# Substitutions in a minibinder against a putative pterin-4-alpha-carbinolamine dehydratase

Target, a putative pterin-4-alpha-carbinolamine dehydratase from Microvirga: MTVTTLVTKTCTPCQGGIPPLTSDEVAALQKQIPDWSIQDEARRIERTYTFRNFAEAFAFVRKVAELAESEGHHPDVSFGWGYATVSLQTKKIQGLHENDFIMAAKIDDLADNISLGP

Starting binder: QSFFDVVFDALRPTADMPRAHVRITFDEEPEPDGHHLRRVVRIIIIAFVPGAGPHRRRATLIEIIVRHRGRTRVFKRVFIQ

In silico complex, binder last:
Amino acid sequence: MTVTTLVTKTCTPCQGGIPPLTSDEVAALQKQIPDWSIQDEARRIERTYTFRNFAEAFAFVRKVAELAESEGHHPDVSFGWGYATVSLQTKKIQGLHENDFIMAAKIDDLADNISLGP
Amino acid sequence: QSFFDVVFDALRPTADMPRAHVRITFDEEPEPDGHHLRRVVRIIIIAFVPGAGPHRRRATLIEIIVRHRGRTRVFKRVFIQ
Repeated sequence: MTVTTLVTKTCTPCQGGIPPLTSDEVAALQKQIPDWSIQDEARRIERTYTFRNFAEAFAFVRKVAELAESEGHHPDVSFGWGYATVSLQTKKIQGLHENDFIMAAKIDDLADNISLGP
Repeated sequence: QSFFDVVFDALRPTADMPRAHVRITFDEEPEPDGHHLRRVVRIIIIAFVPGAGPHRRRATLIEIIVRHRGRTRVFKRVFIQ
């Protein structure tokens, strides 16, 4: 099976009424984002990123928000001093969609680039 | 005005509040007319600010942003415990 790297994809509009990804499909996609935990019986994924202080967490969340606007798919976010927790699900299908995994991969890439610079 | 502008305007005073906690959720809800969905962003900021005497007080800001047919409305509530 040829697998396209998630980070290179673009989110697409999700129609309501389609079935969410199955647990097996979720497990397969999660291999590209191994630091994300599968939650709520495979209906949600989340990751907590750690930072030195509040300003770094805020800067990260700002970049996440910019990405979410450009992709048209928005996570729920919690953040404070030294942390940011990003939660992804597709609420209109009450579960997970490929978009959730595309966003997770891109958010991981954002976090890696912050560590590298400036 | 984009969701970014509203979200980060609400967060602007948090730069000097190292104990602040922020939660942002994105939802779709039925319109009152029952025929359309609207986008709702909820922002909850919990911070600890100086109070009377030596103890810090908990301040909560709730901001709700509703997008309907290209129009954006913002509702804010602040309370201190």

All structures and outcomes here come from computational prediction, not measurement.

## Design 1: V22W + I24Y

How does V22W + I24Y change affinity for the target?

Prediction: It probably lowers it sharply. In the starting binder, V22 and I24 form backbone hydrogen bonds with target F79 and V77, pairing strand with strand. The variant cannot be placed reliably, perhaps because two large rings crowd this junction. The starting binder remains the parent sequence.

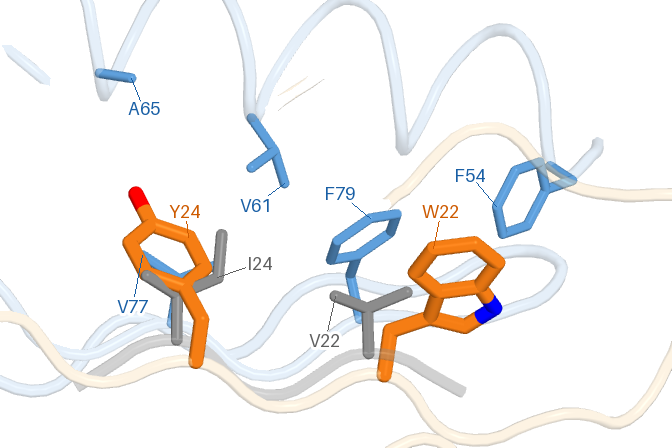
V22W + I24Y near target V77 and F79, with old side chains gray, new ones orange and target residues blue. Only one of the repeated predictions is pictured each time, with dashes for its possible hydrogen bonds; the text follows the consensus of the predictions, so the two can differ.

## Design 2: L11Y + R23L

Does the L11Y + R23L variant bind more tightly than the parent sequence?

Prediction: No, binding is weaker. Binder helix position 11 shifts from target F58 to F54, which loses its contact with binder T14. On the strand, L23 rests against target S78 but cannot keep arginine's hydrogen bond. Either substitution could be responsible.

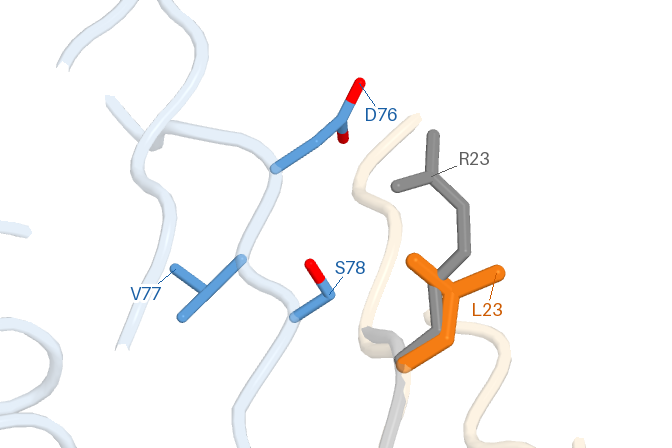
R23L beside target D76, V77 and S78.

## Design 3: F4V + A15L

Is binding impaired by F4V + A15L?

Prediction: Not at all; it is greatly enhanced. On the binder helix, the smaller V4 keeps target A65 and E69 and adds R62 and E66. L15 reaches target F54 and F58, where alanine made no lasting contact. A closer helix fit and more buried hydrophobic surface may both contribute. This becomes the parent sequence.

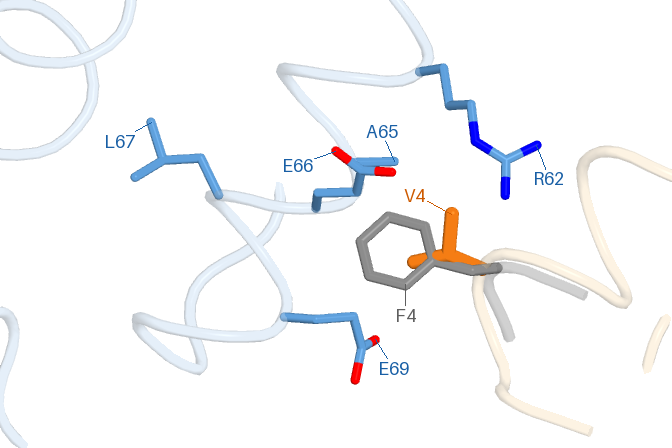
F4V beside target R62, A65, E66 and E69.

## Design 4: R23A + F26Y

What does R23A + F26Y do to affinity?

Prediction: It probably leaves it unchanged. Alanine gives up the binder strand's hydrogen bond to target S78, suggesting that bond is dispensable. Y26 preserves phenylalanine's packing against target H74 and its backbone bonds to target D76 and K91.

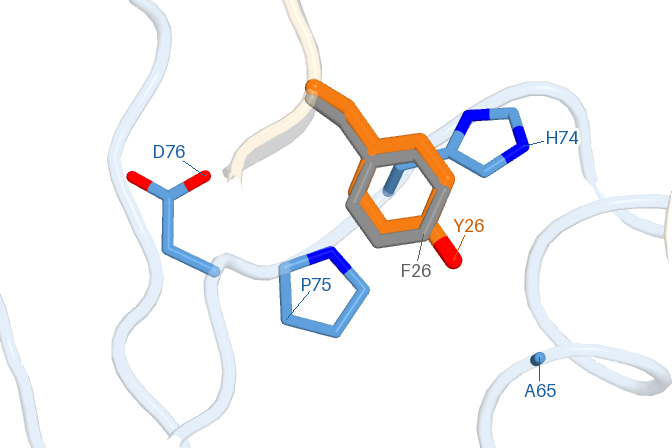
F26Y near target H74, P75 and D76.

## Design 5: F3L + R67D

Does F3L + R67D give tighter binding than the parent sequence?

Prediction: Yes, binding is tighter. On the binder helix, L3 only grazes target E69, which F3 lay against, while strand position 67 has no stable target contact either way. Binder L11 gains target F79, but binder V4 loses target R62 and binder F26 its bond to target D76. These shifts do not clearly explain the gain. Both substitutions join the parent sequence.

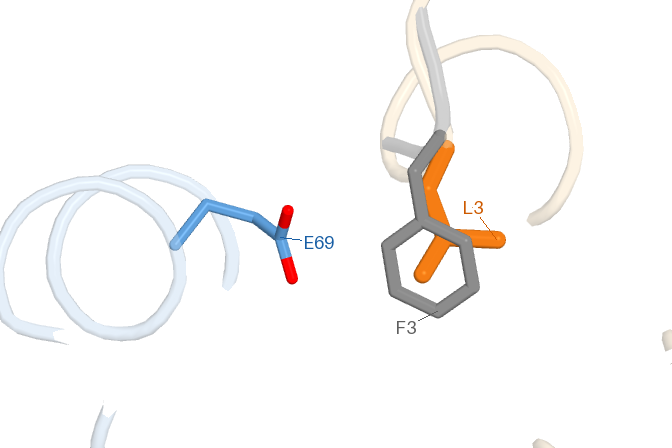
F3L beside target E69.

## Design 6: L15M + F26Y

Does L15M + F26Y impair binding?

Prediction: No, it is preserved. Methionine, flexible and hydrophobic, covers target F54 and F58 as leucine does and also reaches A55. Binder Y26 again keeps a ring against target H74.

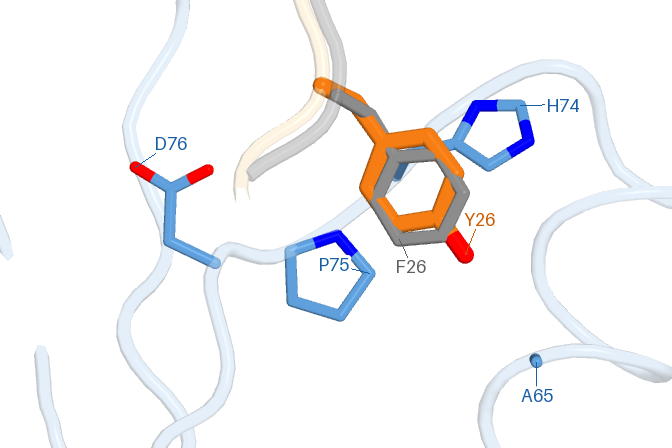
F26Y with target A65, H74, P75 and D76.

## Design 7: L15Y + R39Q

How does L15Y + R39Q affect affinity?

Prediction: It probably lowers it. Y15 keeps target F58 but loses F54. On the binder's second strand, Q39 gives up arginine's salt bridge to target E69 and hydrogen bond to target H74. A poorly fitting ring or the missing polar contacts could account for the drop.

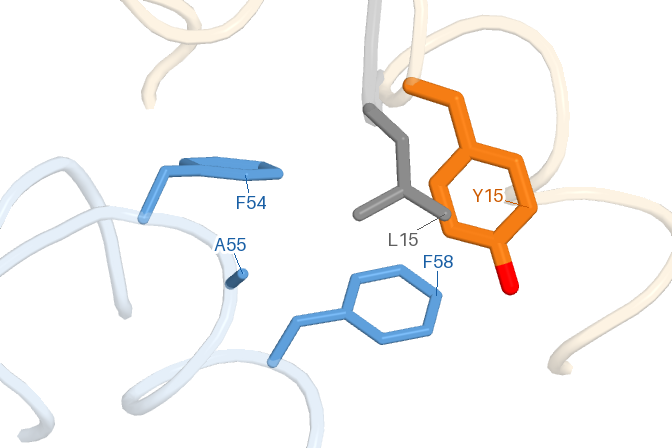
L15Y near target F54, A55 and F58.

## Design 8: T25R + H35G

Does the T25R + H35G variant hold the target more tightly than the parent sequence?

Prediction: No, binding is essentially unchanged. Like threonine, R25 on the binder strand lies against target D76, though the nearby positive charge of target K91 may offset any attraction. Binder loop position 35 stays out of steady contact.

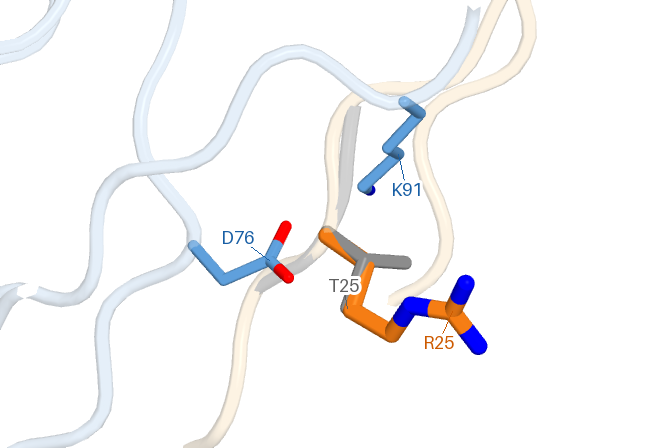
T25R near target D76 and K91.

## Design 9: D27E + R39V

Is binding weakened by D27E + R39V?

Prediction: No, it is maintained. E27 keeps the binder strand's salt bridge to target K91, while V39 loses target E69 and H74. Binder R39 thus seems dispensable, which points toward L15Y as the liability in design 7.

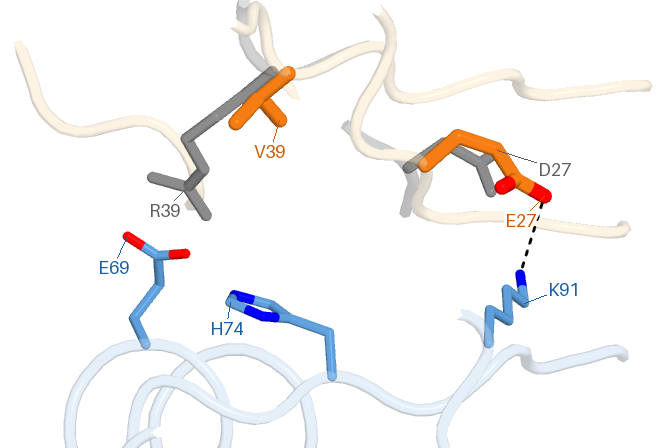
D27E + R39V with target E69, H74 and K91.

## Design 10: L37R + P54R

How does L37R + P54R change affinity?

Prediction: It probably makes little difference. Binder positions 37, in the second strand, and 54, in a loop, make no lasting target contact before or after, so the new charges apparently find no partner.

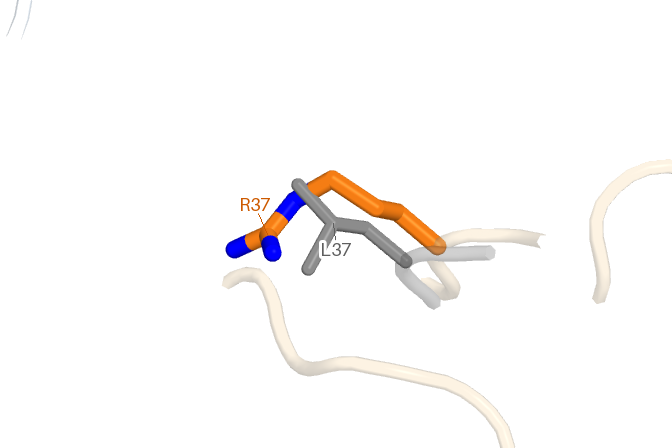
L37R, with no target residue near enough to show.

## Design 11: V22Y + I24V

Is binding tighter with V22Y + I24V than with the parent sequence?

Prediction: No, it is much weaker. Both backbone bonds to the target strand survive, but Y22 now also presses on target F54. Binder F8, L11 and T14 lose target A65, F79 and F54, respectively. The ring may wedge the binder helix away, although the shorter V24 could also contribute.

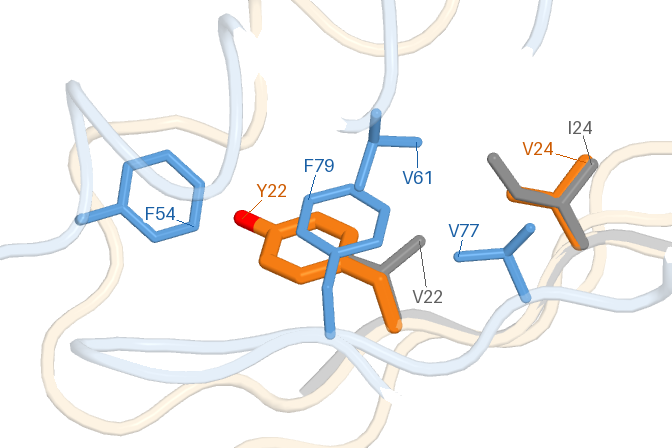
V22Y + I24V among target F54, V61, V77 and F79.

## Design 12: R23H + I24M

Is binding impaired by R23H + I24M?

Prediction: No, it is preserved. H23 takes over the hydrogen bond to target S78, and M24 retains the backbone bond to target V77. Methionine appears to be an adequate hydrophobic stand-in for isoleucine.

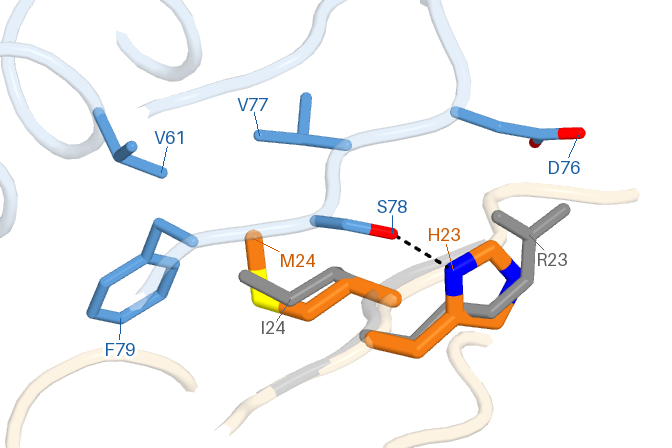
R23H + I24M along target V77, S78 and F79.

## Design 13: R12E + V49P

What happens to affinity with R12E + V49P?

Prediction: It probably stays the same. Binder helix position 12 only brushes target F58 with either charge, and loop position 49 has no steady contact for proline to disturb.

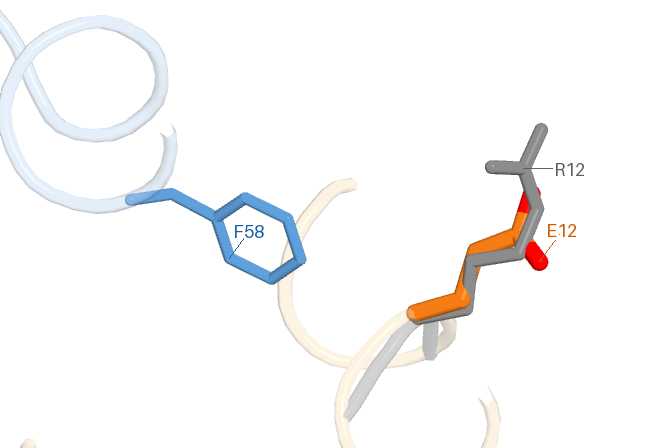
R12E near target F58.

## Design 14: F8Q + L15P

Does the F8Q + L15P variant bind more tightly than the parent sequence?

Prediction: No, binding is far weaker. Binder F8 nestles among target F58, V61, R62 and A65, whereas polar Q8 merely skims F58 and R62. P15 loses target F54 and F58 and may distort the helix. The salt bridge from binder D5 to target R62 also disappears. Lost hydrophobic packing is a likely cause.

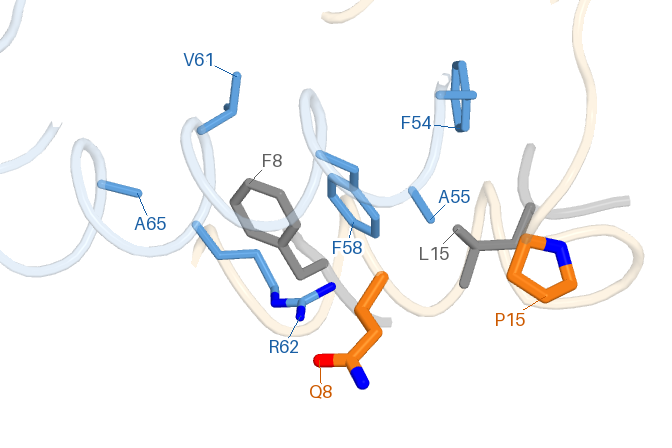
F8Q + L15P facing target F54, F58, V61, R62 and A65.

## Design 15: L15F + I24N

Does L15F + I24N impair binding?

Prediction: Yes, severely. F15 keeps target F58 but trades F54 for A55, and N24 retains the backbone bond to target V77. These modest changes hardly explain the loss. A polar amide in hydrophobic surroundings, or another ring at binder position 15, may be costly.

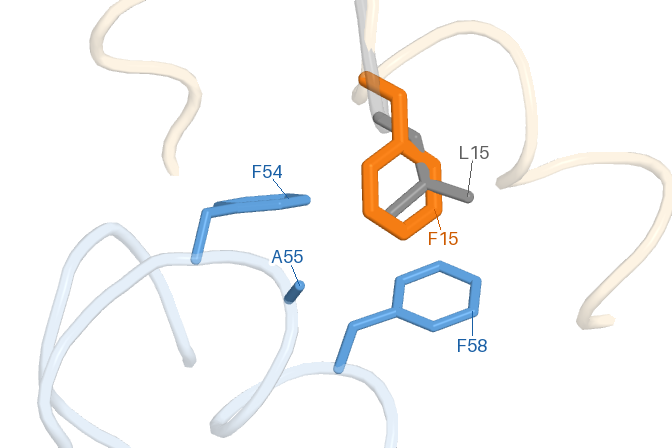
L15F beside target F54, A55 and F58.

## Design 16: R12E + L15K

How does R12E + L15K alter affinity?

Prediction: It probably leaves it unchanged. E12 loses a marginal contact with target F58, while K15 still lies against that ring, presumably through its long hydrocarbon stem. K15 misses target F54, so losing that contact alone is unlikely to explain designs 7 and 15.

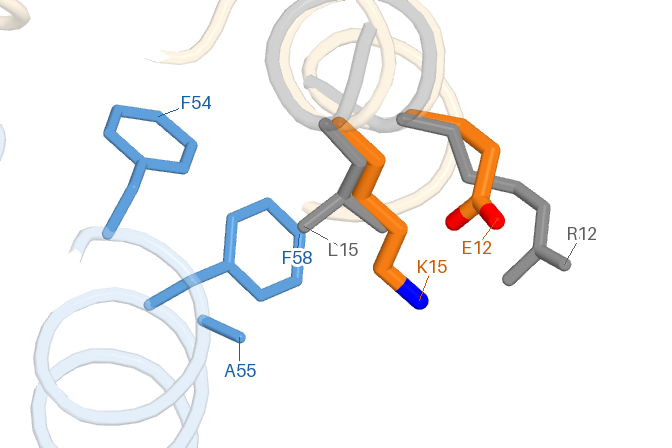
R12E + L15K near target F54, A55 and F58.

## Design 17: V49P + T60I

Does V49P + T60I tighten binding relative to the parent sequence?

Prediction: No, binding is about the same. Neither binder loop position 49 nor third-strand position 60 engages the target steadily, with the old side chains or the new.

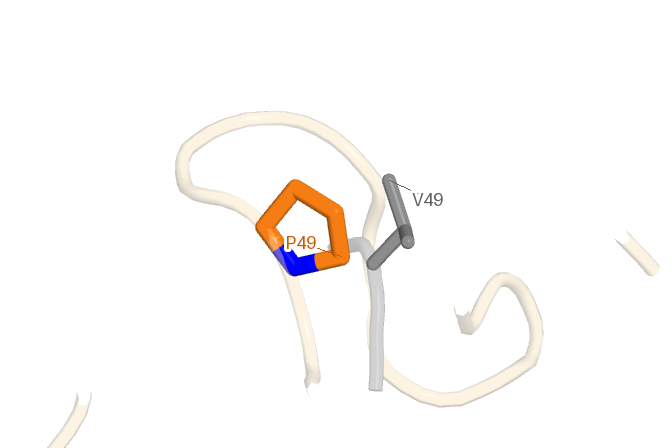
V49P, with no target residue close enough to draw.

## Design 18: V22R + I24R

Is binding impaired by V22R + I24R?

Prediction: Yes, greatly. The parent sequence pairs these positions with target F79 and V77, but the variant has no dependable bound arrangement. Two long, charged side chains are probably hard to bury against this hydrophobic surface.

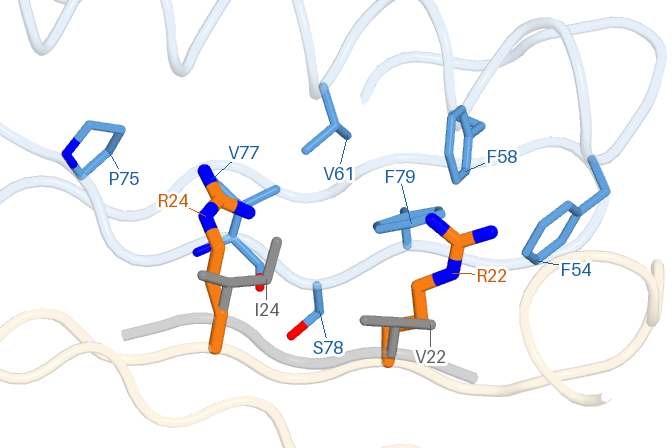
V22R + I24R laid onto the pose of the parent sequence, near target F58, V61, V77 and F79.

## What this target wants from a binder

Design 5 ranks best overall. It carries F3L + F4V + A15L + R67D and is predicted to bind far better than the starting binder, with a confidently modelled interface.

Final sequence: QSLVDVVFDALRPTLDMPRAHVRITFDEEPEPDGHHLRRVVRIIIIAFVPGAGPHRRRATLIEIIVDHRGRTRVFKRVFIQ

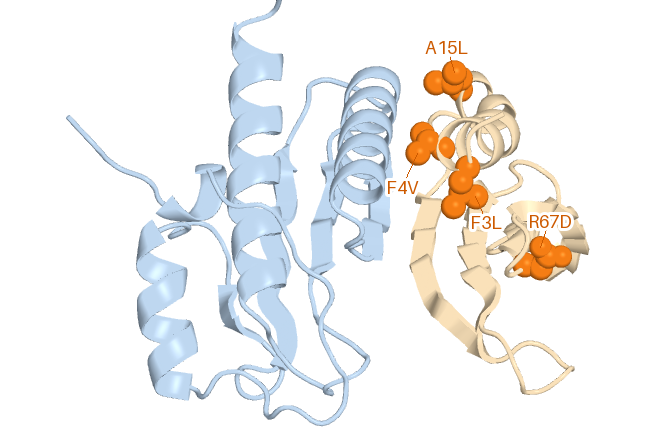
The final complex, with the target pale blue, the binder pale orange and side chains that differ from the start as orange spheres.

The predictions favor a binder helix with a hydrophobic face: V4 beside target A65 and E69, F8 against target F58 and V61, and L11 and L15 over the aromatic patch of target F54, F58 and F79. Binder position 15 seems to suit a sizeable nonaromatic side chain, with leucine, methionine and lysine faring alike. The favorable substitutions come in pairs, so none earns credit alone.

They also favor a binder strand paired with target V77 and F79, carrying compact valine at 22 and isoleucine or methionine at 24. Further along, phenylalanine or tyrosine at 26 meets target H74, and either acidic residue at 27 meets target K91. Binder positions 12, 23, 25 and 39 appear more forgiving.

The changes to avoid, each seen only alongside another substitution, are large rings or arginine at binder positions 22 and 24, valine or asparagine at 24, glutamine at 8, tyrosine at 11, and proline or aromatic residues at 15.